The starting design is a 122-residue nanobody modelled against a helical surface of a DUF977 family protein from Gammaproteobacteria.

Target: MSAVERREYVYAVIRITRHQGRLTTAEAMNKLGLSRATVQRYFSEAEATGEVVRHGRLGLFRDQRAVIDFDMKRFGVVP

Starting design: QVQLQESGGGLVQPGGSLRLSCAASGYPKGILYMNWVRQAPGEGREWVSGILKINGKTYYADSVKGRFTIARDNVKNTLYLLMDSLKSDDTAVYYCARGIYITDDPSEFLYWGQGTQVTVSS

Structure prediction before any mutation:
Amino acid sequence: MSAVERREYVYAVIRITRHQGRLTTAEAMNKLGLSRATVQRYFSEAEATGEVVRHGRLGLFRDQRAVIDFDMKRFGVVP
Amino acid sequence: QVQLQESGGGLVQPGGSLRLSCAASGYPKGILYMNWVRQAPGEGREWVSGILKINGKTYYADSVKGRFTIARDNVKNTLYLLMDSLKSDDTAVYYCARGIYITDDPSEFLYWGQGTQVTVSS
Repeated sequence: MSAVERREYVYAVIRITRHQGRLTTAEAMNKLGLSRATVQRYFSEAEATGEVVRHGRLGLFRDQRAVIDFDMKRFGVVP
Repeated sequence: QVQLQESGGGLVQPGGSLRLSCAASGYPKGILYMNWVRQAPGEGREWVSGILKINGKTYYADSVKGRFTIARDNVKNTLYLLMDSLKSDDTAVYYCARGIYITDDPSEFLYWGQGTQVTVSS
């Protein structure tokens, strides 16, 4: 897969995450037709841009506020 | 920032064939999925077929599987729909549309052409 193709998928990951607030690995595999390993690489690249925030196994979030809101709703517990 | 223009529609007899084309004037980053959607009179929009720009993987609605073929030409930035064995039920306005990811839900698509009429009648 070329560097140009990789960047297109990384941009797609960012777009989805920012549009819907959160993107999980399983969801990205299904939506983009990619393997788990490939999705994990693109999540790391997306995180590195600073446009989205990674929250461990919980996936990508639009921003740090979305992470905090998610954790607060879950049980008022910070992971 | 992207303009989509369909062509190739027309009047055809049942059992006939048509080829639709969709020319694009640009392609924003992260918009990976190219689609055909149709709308028959008095009905909602129905996703017909899609293709991933990157790897060419194709998807078809059950109603058209085996009769329609979606294809792309990355050099010409053009999307095609080859329609064979046309039926009266295929009568609709056909739109090309772009999205981020794989989905059969037209409400998820971000860029739309103006449509081309396909009429299948005796």

Residues are numbered sequentially along each chain, not by an antibody scheme. In the binder's CDR1 loop, Lys29 rests on target Tyr11, Ile31 on target Arg15, and Leu32 on target Glu8, Tyr9 and Ala12. Backbone hydrogen bonds link binder Lys29 to target Arg15 and binder Gly30 to target Glu8. In CDR2, Ile54 meets target Glu5, Glu8 and Tyr9. In CDR3, Ile100 covers target Ala12, Arg15 and Ile16, while Tyr101 lies against target Ile16 and Lys31.

Every structure and effect on binding here comes from computation, not experiment. All swaps are in the binder, and the starting design is the first lead.

## Design 1: position 30

Is the nanobody a worse binder after p.Gly30Ser?

Result: Yes, it is predicted to bind worse. Glycine makes a backbone hydrogen bond to target Glu8, whereas the serine design cannot be placed reliably. Even a small side chain may crowd this spot or restrict the loop. The lead keeps glycine.

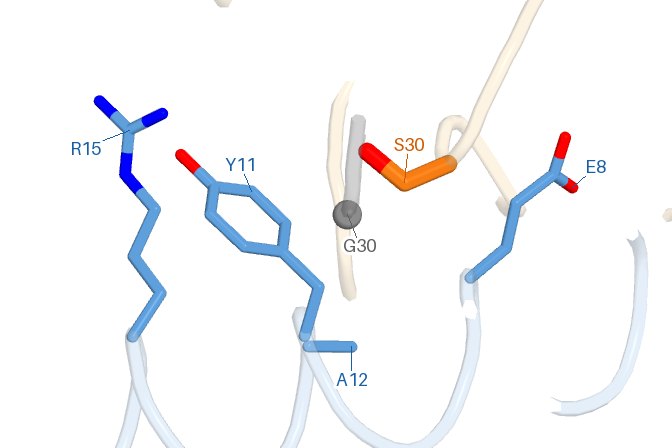
The p.Gly30Ser swap, with the old residue gray, the new side chain orange, and target Glu8, Tyr11, Ala12 and Arg15 blue. Here and below, any dashes link polar atoms that lie close in one sampled model; only those that persist from model to model count as bonds in the text.

## Design 2: position 30

What happens to binding with p.Gly30Met?

Result: Predicted binding weakens, so glycine stays. No dependable pose shows what becomes of the bond to target Glu8. Since polar serine and hydrophobic methionine both lose ground, space or backbone shape probably matters more than polarity.

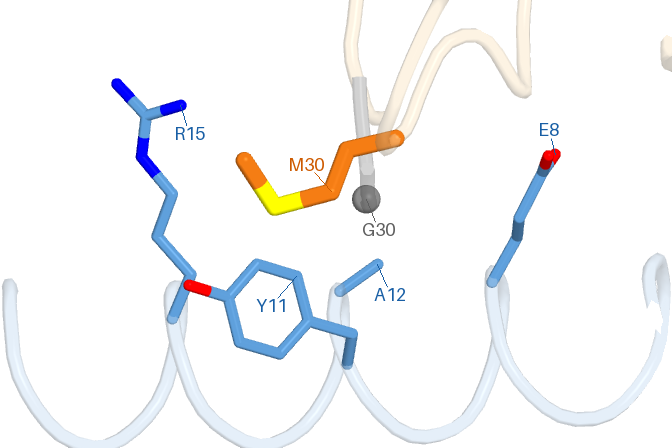
The p.Gly30Met swap beside target Glu8, Tyr11, Ala12 and Arg15.

## Design 3: positions 55 and 101

Does the design with p.Asn55Val and p.Tyr101Trp lose affinity?

Result: No, predicted affinity is roughly preserved. Binder Asn55 has no stable contact, and valine only grazes target Tyr9. Tryptophan keeps tyrosine's packing against target Ile16 and Lys31 and also reaches His19. A larger aromatic ring seems tolerated, but neither swap is carried forward.

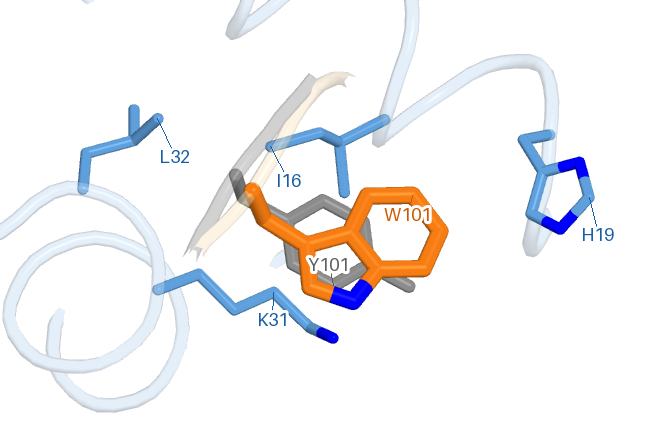
The p.Tyr101Trp swap with target Ile16, His19, Lys31 and Leu32.

## Design 4: positions 29 and 32

Do p.Lys29Glu and p.Leu32Ser make a worse binder than the current lead?

Result: Yes, modelled binding is worse, and both are dropped. The original side chains cover target Tyr11, Glu8, Tyr9 and Ala12; the new arrangement is uncertain. Serine offers less hydrophobic surface, and glutamate might repel target Glu8, but their effects cannot be separated.

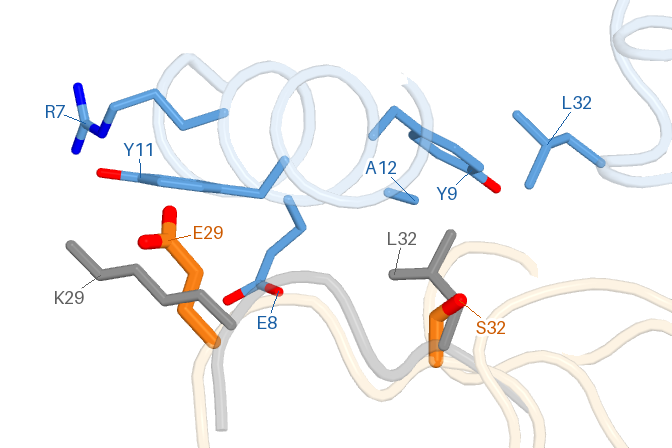
The p.Lys29Glu and p.Leu32Ser swaps, overlaid on the earlier pose, with target Arg7, Glu8, Tyr9, Tyr11 and Ala12.

## Design 5: positions 52 and 54

What happens if we go with p.Leu52His and p.Ile54Val?

Result: Predicted binding improves. Binder Leu52 has no lasting contact, whereas histidine's polar ring hydrogen-bonds to target Tyr9. The shorter Val54 keeps target Glu5 but gives up isoleucine's packing against Glu8 and Tyr9. The new bond may outweigh that loss, although neither swap is tested alone. Both enter the current lead.

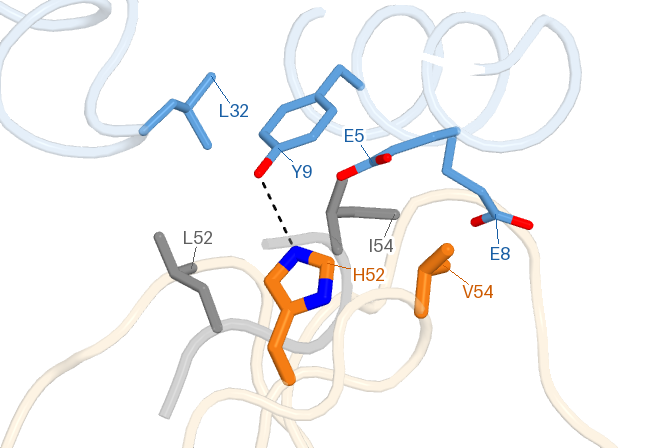
The p.Leu52His and p.Ile54Val swaps near target Glu5, Glu8 and Tyr9.

## Design 6: position 100

Does p.Ile100Leu cost affinity?

Result: Yes, affinity is predicted to fall. Leucine still meets target Arg15 and Ile16 but trades Ala12 for His19. Neighbouring binder Tyr101 also loses its packing against target Ile16 and a hydrogen bond it makes to target Lys31 in the current lead. Moving the side chain's branch point apparently unsettles the loop, so Ile100 stays.

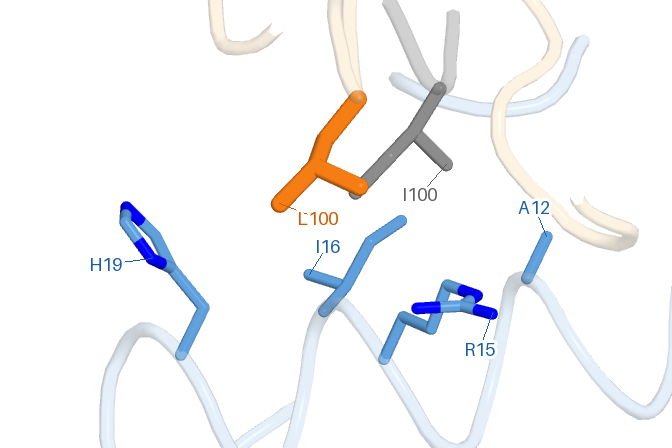
The p.Ile100Leu swap among target Ala12, Arg15, Ile16 and His19.

## Design 7: position 29

Is binding worse after p.Lys29Phe?

Result: No, it is predicted to be about the same. Lysine lies against target Tyr11 and Arg7, close to the latter's positive charge. Phenylalanine removes that like-charge pairing, keeps the packing and the backbone bond to target Arg15, and adds target Glu8. Binder Lys53 and Val54 also reach that glutamate. The extra contacts bring no clear gain, so lysine remains.

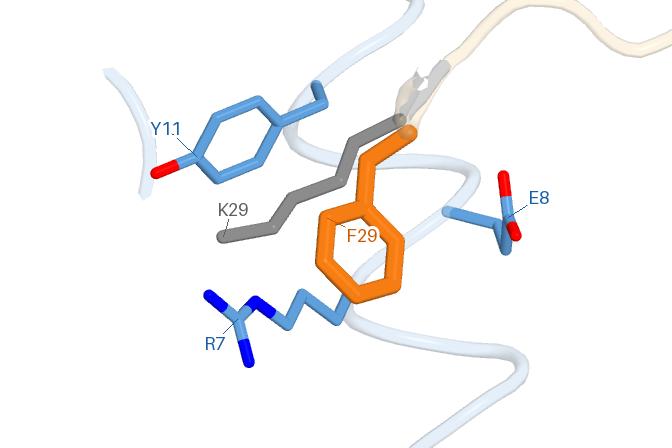
The p.Lys29Phe swap beside target Arg7, Glu8 and Tyr11.

## Design 8: position 29

What does p.Lys29Arg do to binding?

Result: Very little; computed binding is roughly unchanged. Arginine leaves target Arg7, adds a hydrogen bond to target Tyr11 while still resting on it, and retains the backbone bond to target Arg15. Lysine, phenylalanine and arginine may be interchangeable because each supplies that backbone bond and covers the tyrosine. The current lead stands.

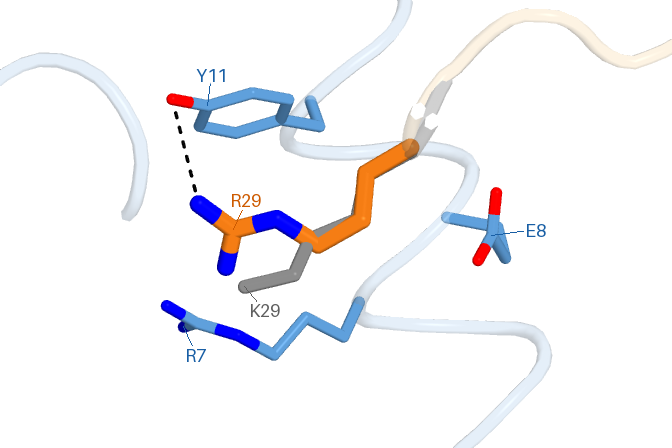
The p.Lys29Arg swap with target Arg7, Glu8 and Tyr11.

## Design 9: position 101

Does the p.Tyr101Arg design lose affinity?

Result: Yes, the predicted loss is large, and tyrosine stays. Its ring lies against target Ile16 and Lys31, with a hydrogen bond to the lysine. Arginine yields no trustworthy pose. A flexible, positive side chain probably suits neither the hydrophobic isoleucine nor the positive lysine.

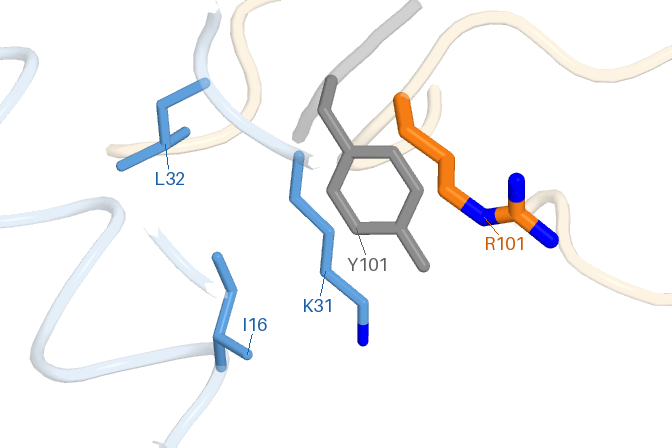
The p.Tyr101Arg swap near target Ile16, Lys31 and Leu32.

## Design 10: positions 54 and 101

With p.Val54Ile and p.Tyr101Ile, is the nanobody a worse binder than the current lead?

Result: Yes, it is expected to bind worse. Ile54 regains target Glu8 and Tyr9 alongside Glu5, but Ile101 only brushes target Ile16 and Lys31 and lacks tyrosine's hydrogen bond. Losing the ring's reach is a plausible cause, though the pair does not isolate it. Neither swap is kept.

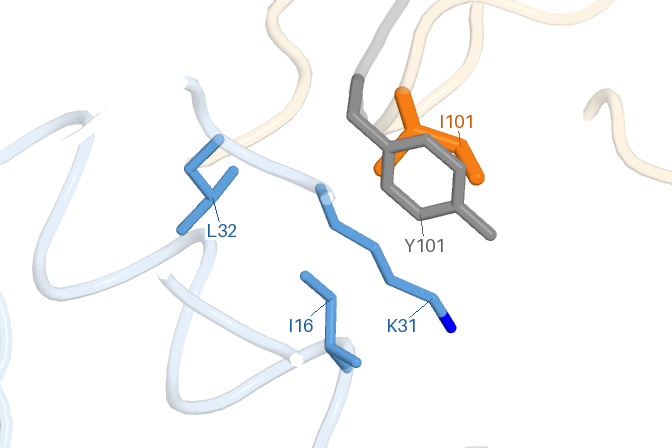
The p.Tyr101Ile swap with target Ile16, Lys31 and Leu32.

## Design 11: positions 31 and 101

How does binding respond to p.Ile31Glu with p.Tyr101Phe?

Result: It weakens in the prediction. Binder Glu31 keeps isoleucine's packing against target Arg15 and adds a salt bridge. Phe101 still covers target Ile16 and Lys31 but loses the hydrogen bond. Either the missing hydroxyl or the cost of stripping water from glutamate could outweigh the bridge. Both swaps are set aside.

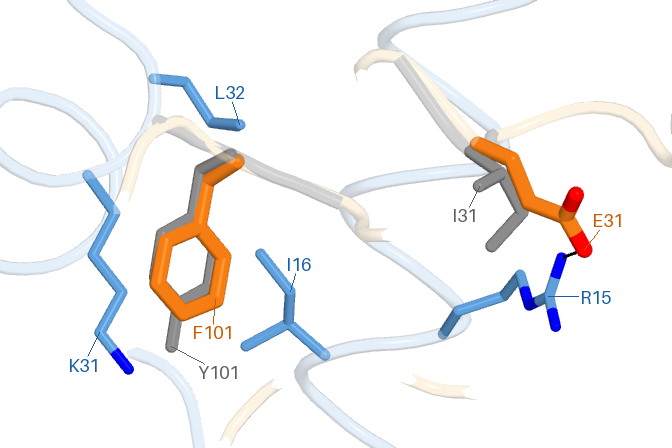
The p.Ile31Glu and p.Tyr101Phe swaps beside target Arg15, Ile16 and Lys31.

## Design 12: position 101

Is affinity lost with p.Tyr101Ala?

Result: Yes, predicted affinity drops sharply, and the binder's placement becomes uncertain. A methyl group presumably cannot span target Ile16 and Lys31 as tyrosine does, and it offers no hydrogen bond. The current lead keeps Tyr101.

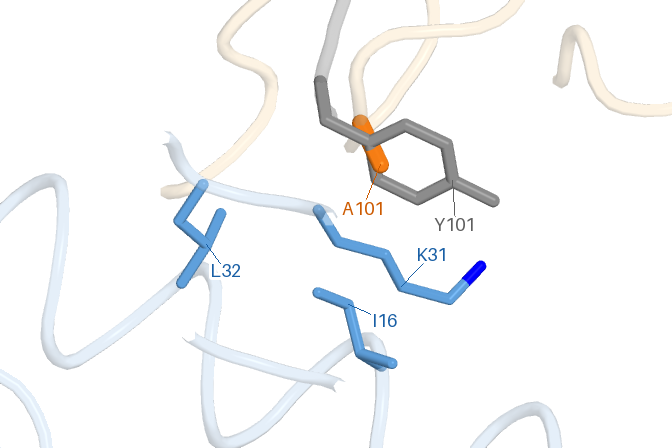
The p.Tyr101Ala swap with target Ile16, Lys31 and Leu32.

## Design 13: position 32

Does p.Leu32Val make a worse binder?

Result: Yes, modelled binding is far worse. Binder Leu32 nestles against target Glu8, Tyr9 and Ala12, while the valine design has no reliable pose. Valine is also hydrophobic, but it is shorter and branches nearer the backbone, which suggests that reach and shape matter here. Leucine stays.

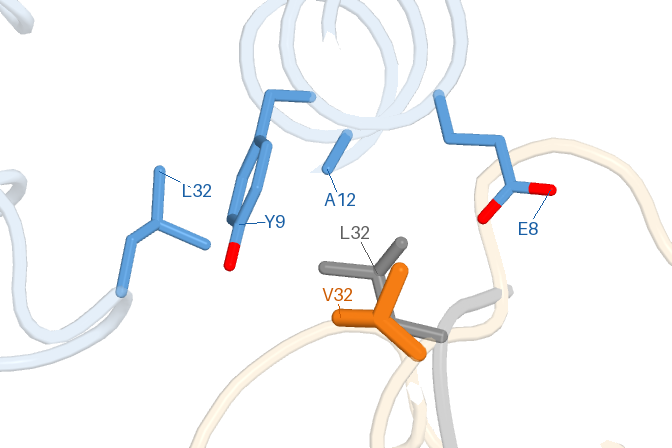
The binder's p.Leu32Val swap near target Glu8, Tyr9 and Ala12.

## Design 14: position 30

What happens to binding with p.Gly30Arg?

Result: It is predicted to become much weaker, so glycine remains. The pose is too uncertain to trace the backbone bond to target Glu8. As with serine and methionine, the likely problem is a side chain where the loop needs glycine's compactness or flexibility, even when its charge complements the nearby glutamate.

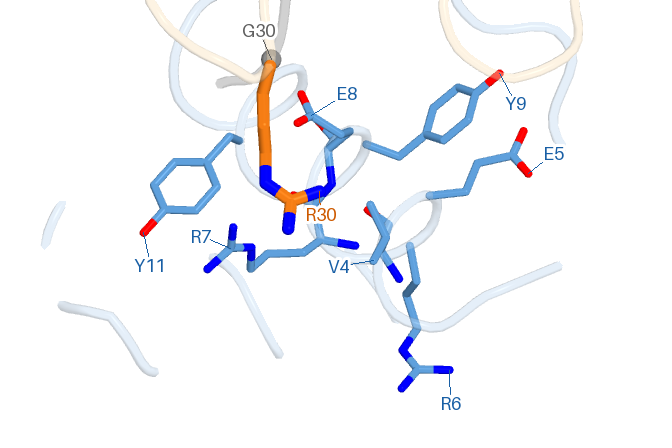
The p.Gly30Arg swap, overlaid on the earlier pose, with target residues including Glu5, Arg7, Glu8 and Tyr11.

## Design 15: position 28

Does the p.Pro28Asp design lose affinity?

Result: No, it gains predicted affinity and becomes the current lead. Aspartate, like proline, only skims target Glu8 and Arg15. Elsewhere, binder Lys53 now rests against target Glu8, and binder Lys29 no longer sits near the like charge of target Arg7. Replacing rigid proline may let the loop settle differently, and the negative charge may offset nearby positive ones.

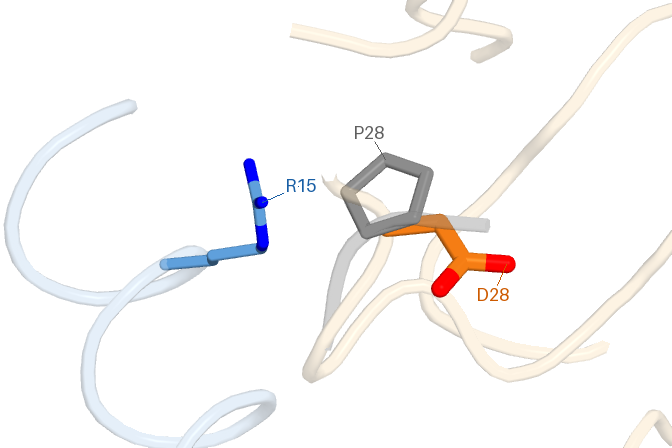
The p.Pro28Asp swap beside target Arg15.

## Design 16: position 33

Is the nanobody a worse binder after p.Tyr33Gly?

Result: No, it is predicted to bind better, and the swap is kept. Neither residue makes a stable contact with the target. Binder Val54 gains packing against target Tyr9, while binder His52 loses its hydrogen bond to that residue. Removing the bulky ring may let CDR2 shift, but the contacts alone do not explain the gain.

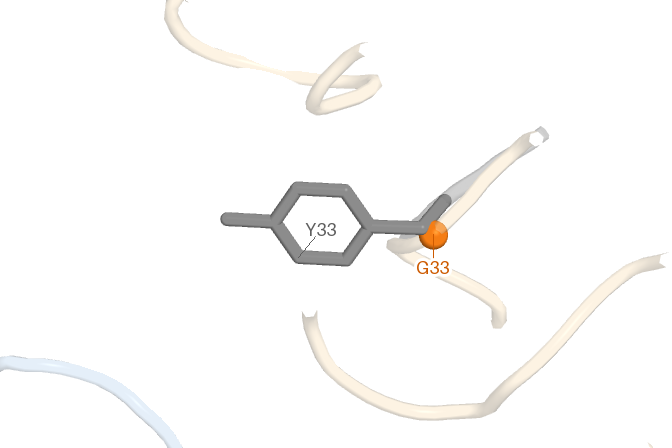
The p.Tyr33Gly swap, with no target residue close enough to draw.

## What the target wants

The best design overall is design 16, which carries p.Pro28Asp, p.Tyr33Gly, p.Leu52His and p.Ile54Val. It is predicted to bind far better than the start, with a confidently modelled interface.

Final design: QVQLQESGGGLVQPGGSLRLSCAASGYDKGILGMNWVRQAPGEGREWVSGIHKVNGKTYYADSVKGRFTIARDNVKNTLYLLMDSLKSDDTAVYYCARGIYITDDPSEFLYWGQGTQVTVSS

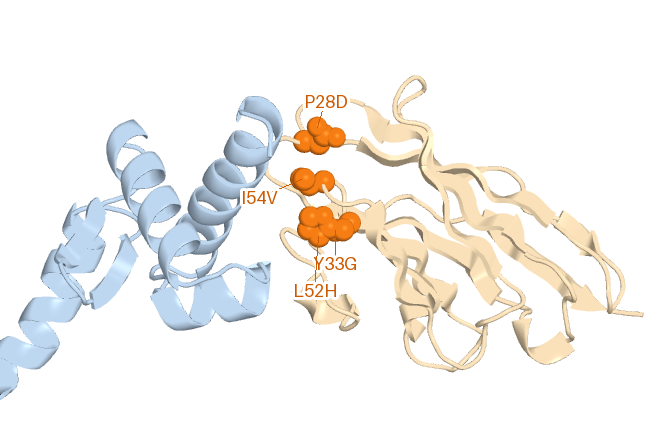
The whole final complex, with the target pale blue, the binder pale orange, and side chains that differ from the start as orange spheres.

The predictions favor closely fitted hydrophobic side chains along the target's helices: binder Leu32 against target Glu8, Tyr9 and Ala12, and binder Ile100 against target Ala12, Arg15 and Ile16. Binder position 101 favors an aromatic ring over target Ile16 and Lys31, with tyrosine best supported and tryptophan apparently tolerated. Binder Ile31 and Leu110 add packing against target Arg15 and His19, respectively.

In CDR1, the predictions favor Gly30, with its backbone bond to target Glu8, and accept lysine, arginine or phenylalanine at position 29 over target Tyr11. They also favor binder Asp28 and Gly33, probably through indirect effects. In CDR2, the favored arrangement puts His52 against target Tyr9, Lys53 in a salt bridge with target Glu8, and Val54 across target Glu5, Glu8 and Tyr9.

The changes to avoid, by these predictions, are adding a side chain at binder position 30, shortening Leu32, moving the branch of Ile100, and removing the aromatic ring at position 101.